Designing a helical minibinder against ribosomal protein uL23

A surface that mixes greasy side chains with lysines and arginines poses a double problem: a binder must cover nonpolar atoms without stranding charges away from water. The site here, on large ribosomal subunit protein uL23 from Gluconobacter oxydans, is such a surface. All structures and binding outcomes described here were computed, not measured.

Target sequence: MNAHKTAQNMSQEALYDVVRAPLITEKATLLSERNQVVFKVAPSATKPQIKAAVEKLFNVKVTGVNTLVQKGKVKRVKGRPGRRSDIKKAYVQLAEGQSIDLTAKLG

Starting binder, 85 residues: GEEELEEEAEEEIEEIKEESMKIMIRIMIKIREAQENGESPYEIRFLYRTLELAYEQMLQEIDDVEDELEEELEELRRRRHHHHQ

The predicted pose of the binder on its target:
Amino acid sequence: MNAHKTAQNMSQEALYDVVRAPLITEKATLLSERNQVVFKVAPSATKPQIKAAVEKLFNVKVTGVNTLVQKGKVKRVKGRPGRRSDIKKAYVQLAEGQSIDLTAKLG
Amino acid sequence: GEEELEEEAEEEIEEIKEESMKIMIRIMIKIREAQENGESPYEIRFLYRTLELAYEQMLQEIDDVEDELEEELEELRRRRHHHHQ
Repeated sequence: MNAHKTAQNMSQEALYDVVRAPLITEKATLLSERNQVVFKVAPSATKPQIKAAVEKLFNVKVTGVNTLVQKGKVKRVKGRPGRRSDIKKAYVQLAEGQSIDLTAKLG
Repeated sequence: GEEELEEEAEEEIEEIKEESMKIMIRIMIKIREAQENGESPYEIRFLYRTLELAYEQMLQEIDDVEDELEEELEELRRRRHHHHQ
């Protein structure tokens, strides 16, 4: 996937390569109150690509995208040094009245 | 003491595992439903990635608790050493 190709020209396959998975956590409650959703995204994904991919995949309007990289930690695994992979996260702001039902809320 | 800190960390880790188990079970149910409904391969793959990420997030949270415990134990040991000087 060419990282500077616009998401409007992307196939379904390419859209799911940009937006890899949602982060589903109890902390999402605070983000839900601000109408935000968090995704793991491709390391090369740009904010415009993420915005367009989320809009097309979930049929919503996105008003903002902020990204950060969660660095993997160095851990020993059974006497070997190891490191968890880095994760690029996207905090996606939805327009008022928009939502993405990633899972039913617990309870 | 050290034993109390270790017990508190173990309790927190169990809570993380329990909450993560609930999340992962819900995702597994969604995967089963998607397969039964004949949803697209891309959607099913997205759900499997969601499950994998939930597991990875659980491990990260456990790592964070273990790191905090280690810092607390080191601080306690420093206080005892400093106190005896």

In the starting model, the binder's second helix made most of the contacts. It ran from the target's helix at Gln12 to Tyr16, across the largely nonpolar stretch from Ala21 to Ile24, to a basic region containing Lys73, Lys75 and Arg84. Each candidate was made from the best design so far and compared with it. Replacements always refer to binder positions.

The first candidate was E19T/E43W/F46H. Binder Glu19 had no steady contact and Glu43 grazed target Tyr16, while Phe46 nestled among target Tyr16, Val19, Arg20, Ala21, Pro22 and Phe58. This variant was predicted to bind far less avidly than the starting design. No reliable bound structure emerged. A smaller, polar histidine probably suited that mostly greasy pocket poorly, although the other replacements may have contributed.

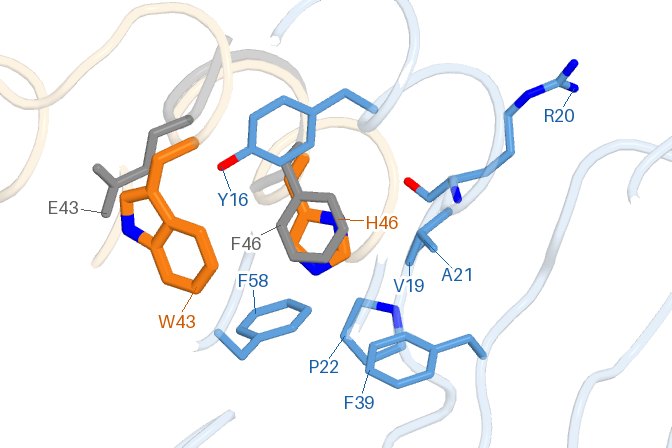
F46H and E43W, overlaid on the earlier design's pose near target Tyr16, Pro22 and Phe58, with old side chains gray, new ones orange and target residues blue. In every panel, a dashed line is a polar contact in that particular model; the description keeps to bonds found in a majority of the models.

Next came I23A/L53P. Binder Ile23 had rested on target Ile24, and Leu53 on target Ala21, Leu23 and Lys40. With these swapped in, the design ended up a much weaker binder in the prediction. The model could not place it convincingly. Alanine gives up nonpolar surface, and proline, lacking a backbone amide hydrogen, could have disrupted the main binding helix.

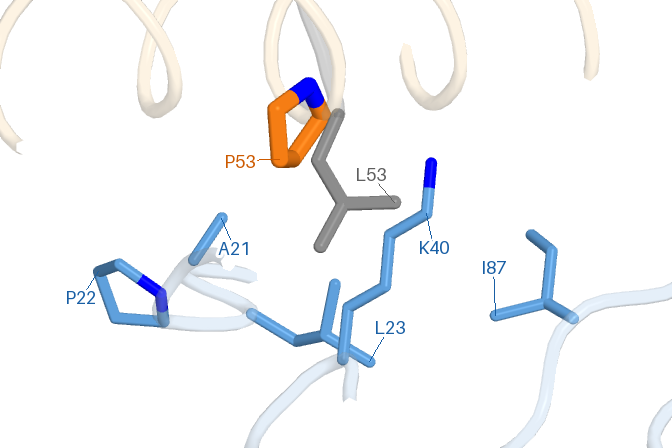
L53P beside target Ala21, Leu23 and Lys40.

In Y42L/L53F, the outgoing Tyr42 had lain against target Gln12, Glu13 and Tyr16, and Leu53 against Ala21, Leu23 and Lys40. The pair made predicted binding stronger, and this became the best design so far. Leu42 kept the tyrosine's partners, while Phe53 extended its reach to target Pro22 and Ile87. Binder Glu56 also gained a salt bridge to target Lys40 and contact with Ile87, and binder Gln60 met target Gln70. The broader ring plausibly filled the site better, though the two replacements were not separated.

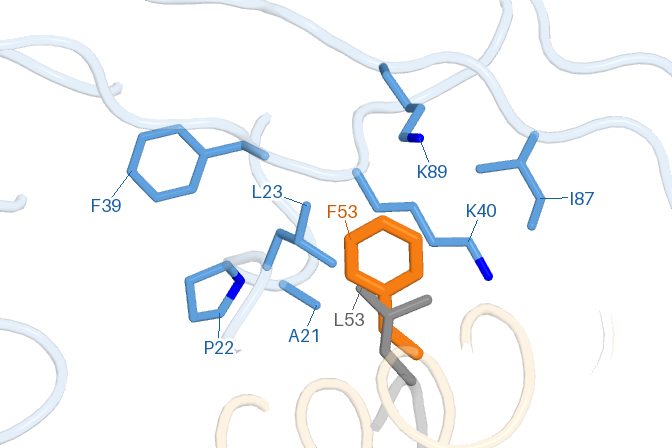
L53F among target Ala21, Pro22, Leu23, Lys40 and Ile87.

R45F/F46L replaced Arg45, now in a salt bridge with target Asp17, and Phe46, in the pocket by target Pro22 and Phe58. The computed outcome was a loss of binding. Phe45 found no lasting partner, Leu46 retained only target Tyr16, and binder Leu42 slipped off target Gln12 and Tyr16. A lost charge pair and an underfilled pocket could each explain the decline.

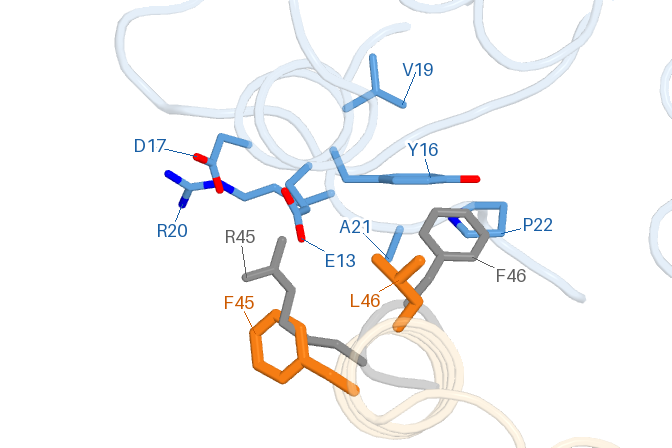
F46L and R45F near target Tyr16, Asp17 and Pro22.

F53Y/E56N/D64S altered Phe53, spanning target Ala21 to Leu23, Lys40 and Ile87; Glu56, paired with Lys40; and Asp64, which brushed target Lys73. The variant was expected to bind less avidly than the best design so far. Tyr53 lost target Ile87, and neither Asn56 nor Ser64 held a contact. Removing acids opposite a basic surface may have hurt, as may adding a hydroxyl that is costly to bury.

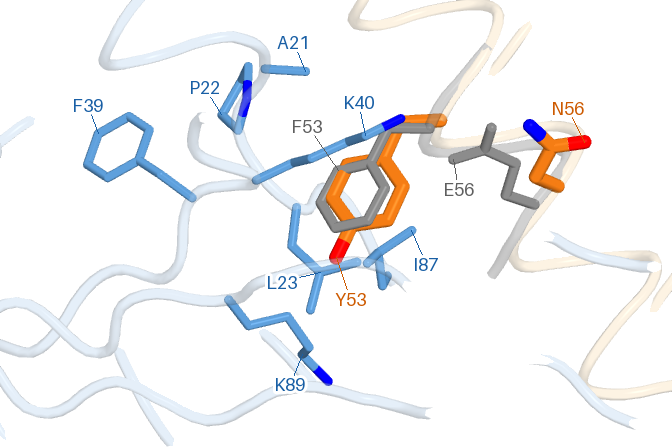
F53Y and E56N near target Leu23, Lys40 and Ile87.

R45Y/F46L/F53V changed the partner of target Asp17 along with both phenylalanines, which flanked target Ala21 and Pro22. With these in place, the design was modelled as a much weaker binder. It had no dependable pose. Shrinking both rings probably left too little packing, and valine also favors helices less, but the lost arginine could share the blame.

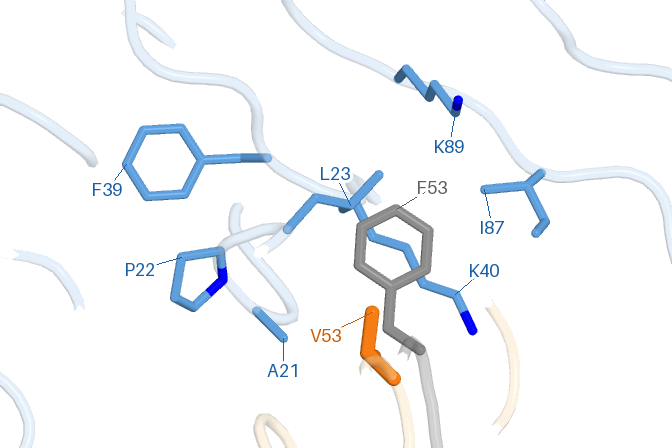
F53V beside target Pro22, Leu23 and Ile87.

In Q35E/R49N/Q60F, binder Gln35 had been clear of the target, and Gln60 had touched target Gln70. Arg49 had hydrogen-bonded to the backbone of target Tyr16 and paired with Asp17, but it also lay against the like-charged Arg20. These replacements made computed binding stronger, and all were carried forward in the new best design so far.

Asn49 hydrogen-bonded to the backbone of target Arg20, and Phe60 spread over target Gln70, Lys71, Gly72 and Ile87. Binder Asp63 gained packing against target Arg84, while Glu35 stayed out of contact. Relief of charge repulsion and a flat ring covering the target's loop are both plausible reasons, and their shares remain unknown.

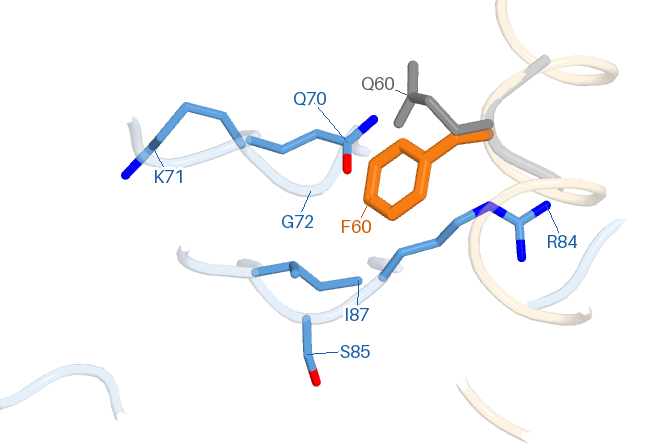
Q60F beside target Gln70, Lys71, Gly72 and Ile87.

T50E/F53M replaced Thr50, seated on target Pro22, and Phe53, whose partners now included target Lys89. The predicted outcome was a large loss of binding. No trustworthy complex was obtained. Glutamate may have put a charge against a nonpolar patch, while flexible methionine lacks the ring's broad face.

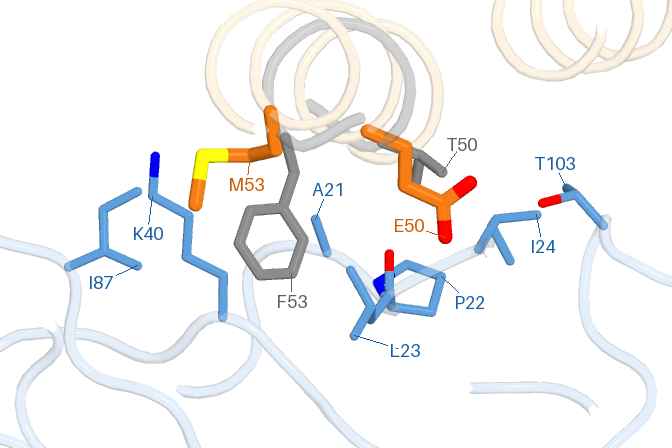
F53M and T50E, overlaid on the earlier design's pose near target Pro22, Leu23 and Ile24.

E43F/E56R/E66P involved Glu56, the partner of target Lys40 and Ile87, and Glu43 and Glu66, which only skimmed target Tyr16 and Lys75 respectively. The variant was predicted to bind far less avidly than the best design so far. Arg56 still touched Ile87 but set a positive charge beside Lys40. Phe43 made only glancing contacts, Pro66 made none, and binder Phe53 and Gln57 both lost target Lys89. Charge repulsion and a proline within the helix are the likeliest causes.

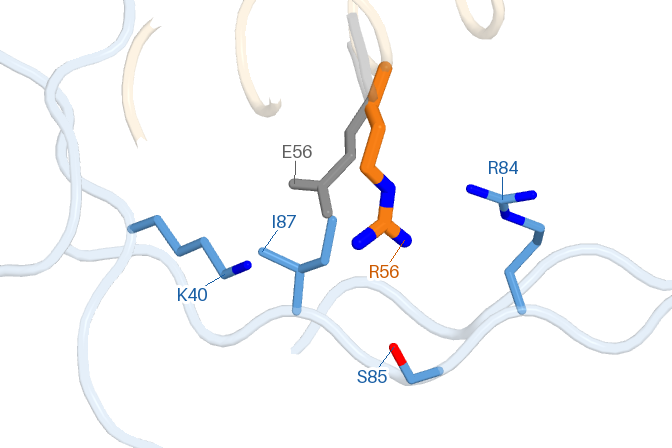
E56R near target Lys40 and Ile87.

In Q57R/I62M, Gln57 had leaned on target Leu23 and hydrogen-bonded to target Gln70 and Lys89, whereas Ile62 had no steady partner. The swap left a weaker binder in the model. Arg57 kept Leu23 but lost the hydrogen bonds, and Met62 stayed off the target. Glutamine can accept a hydrogen bond from lysine and arginine cannot, which may explain the result, though an indirect effect of Met62 remains possible.

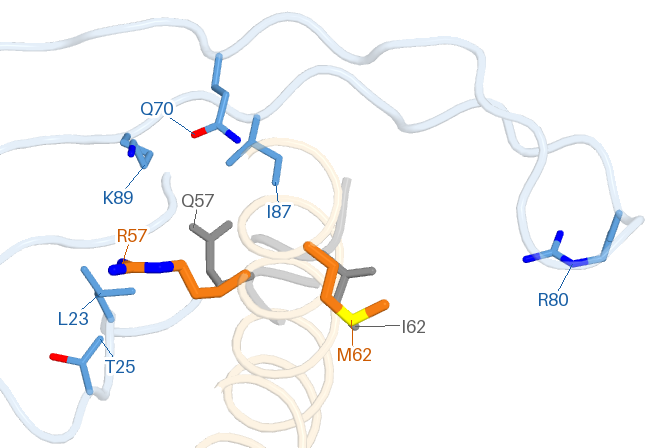
Q57R and I62M, shown with target Leu23, Gln70 and Lys89.

D67N/E71D changed Asp67, which bridged to target Lys73 and Lys75, and binder Glu71, which lay outside the interface. The pair made predicted binding essentially no different and was not kept. Asn67 merely grazed Lys73, and Asp71 touched nothing consistently. Those salt bridges were perhaps worth little because water competes well for charges at an interface's edge.

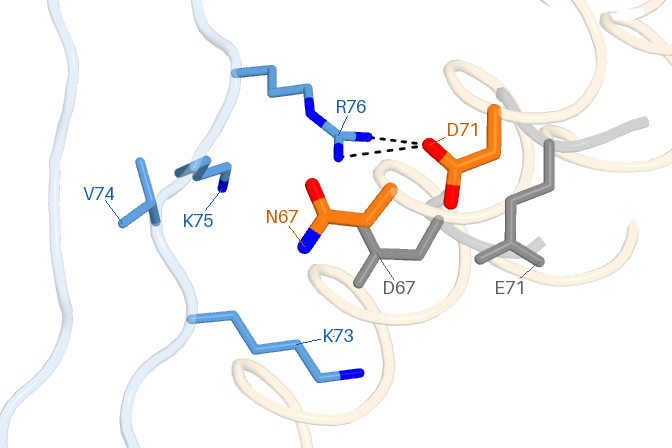
D67N and E71D near target Lys73 and Lys75.

E19Q/L42H/F53Y replaced Glu19, close to the like-charged target Glu26; Leu42, on target Gln12, Glu13 and Tyr16; and Phe53, between target Ala21 and Lys89. The modelled outcome was a large loss of binding. Gln19 removed the charge conflict, but His42 lost Gln12 and Tyr53 lost Lys89. The bonds from binder Arg45 to target Asp17 and from binder Gln57 to target Lys89 also disappeared. Adding polarity at two packing positions may have unsettled the helix's fit.

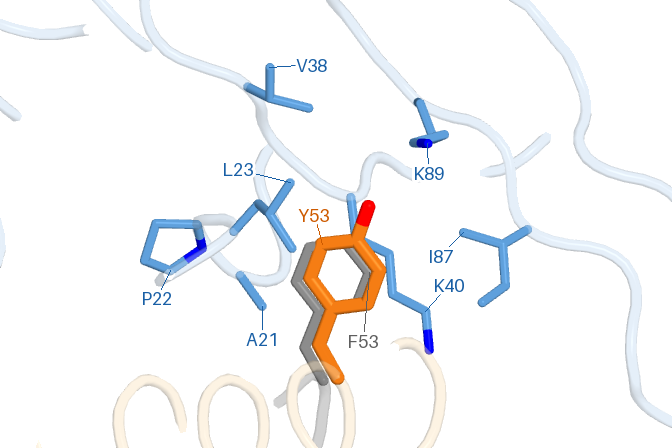
F53Y among target Pro22, Leu23, Ile87 and Lys89.

E61K/E70M altered two binder glutamates without steady target contacts. The variant was expected to bind about as well as the best design so far, which was retained. Neither new side chain engaged the target, although binder Phe53 picked up target Phe39. Even a charge reversal seemed tolerable away from the interface.

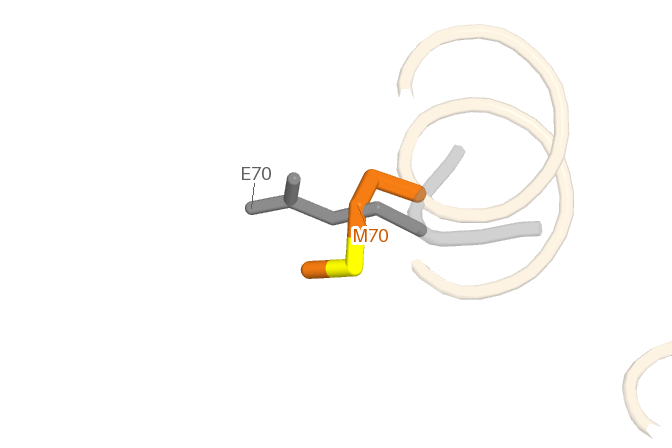
E70M, with no target residue close enough to be drawn.

In L59M/E70M/E71D, Leu59 had rested against target Arg84, and the two glutamates had no regular partners. With these swapped in, the design was computed to bind much like the best design so far, and it was set aside. Met59 still met Arg84, and the others remained out of contact. Either nonpolar side chain could apparently lie along the arginine.

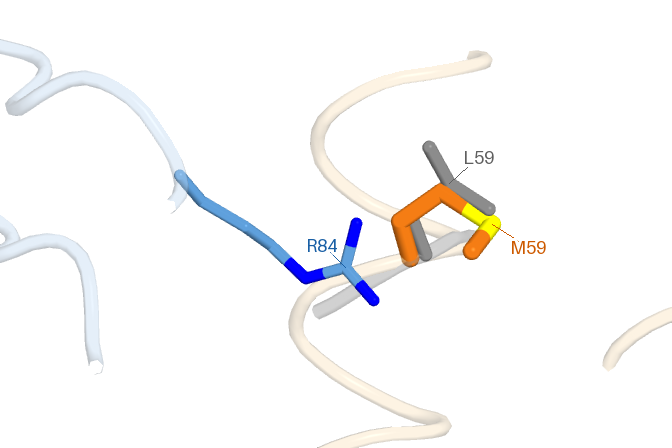
L59M beside target Arg84.

F53L/F60H replaced Phe53, over target Ala21 to Leu23, Lys40, Ile87 and Lys89, and Phe60, over target Gln70 to Gly72 and Ile87. Together they made predicted binding weaker. Leu53 lost Pro22 and Lys89, His60 kept only Gln70, and binder Asp63 stopped packing against target Arg84. This supported the idea that broad nonpolar rings suit these sites, without showing which mattered more.

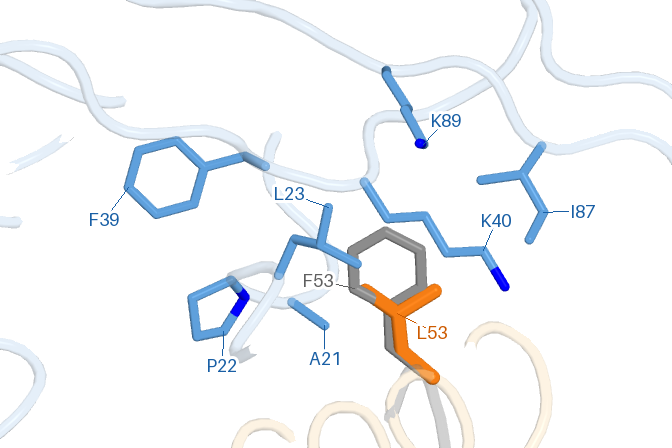
F53L near target Pro22, Leu23 and Lys89.

L47I/I62N changed two nonpolar binder residues, neither in steady contact with the target. The computed outcome was a large loss of binding. Ile47 reached target Leu106, Asn62 touched nothing, and binder Phe60 gained target Lys73. Meanwhile, binder Ile23 left target Ile24 and Thr25, and Phe53 traded target Ile87 for Phe39. These shifts did not readily explain so large a drop; the replacements may have disturbed packing between the binder's own helices.

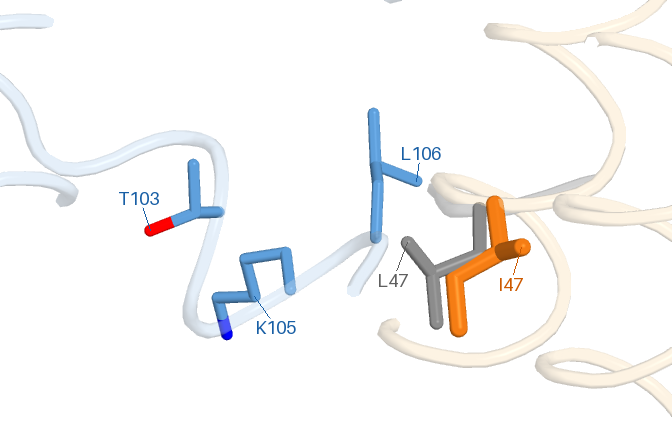
L47I near target Thr103, Lys105 and Leu106.

The best design overall carried Q35E/Y42L/R49N/L53F/Q60F. It was predicted to bind far more strongly than the starting design, with a confidently modelled interface.

Final sequence: GEEELEEEAEEEIEEIKEESMKIMIRIMIKIREAEENGESPLEIRFLYNTLEFAYEQMLFEIDDVEDELEEELEELRRRRHHHHQ

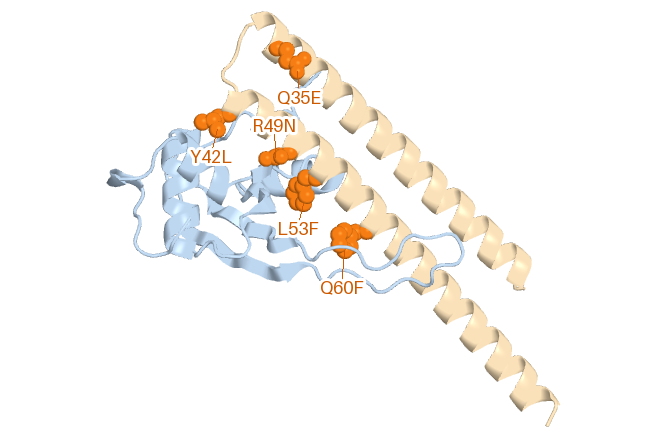
The final complex, with the target pale blue, the binder pale orange and side chains that differ from the start as orange spheres.

For this target, the predictions favor a row of phenylalanines along an unbroken helix: binder position 46 in the pocket by target Tyr16, Pro22 and Phe58, position 53 across Ala21 to Leu23 and Ile87, and position 60 over Gln70 to Gly72. They favor supporting these with leucine at 42, small uncharged residues at 49 and 50, and nonpolar packing at 23 and 59. The preferred polar partners are binder Arg45 for target Asp17, Glu56 for target Lys40, and Gln57 for target Gln70 and Lys89. Binder positions 61, 67, 70 and 71 appear more forgiving.

Because replacements came in groups, these preferences are inferences. The predictions argue against smaller or more polar substitutes for the phenylalanines, positive charges facing target Arg20, Lys40 or Lys89, and proline in the binding helix. They also suggest caution with nonpolar residues such as binder Leu47 and Ile62, which may support the interface without touching the target.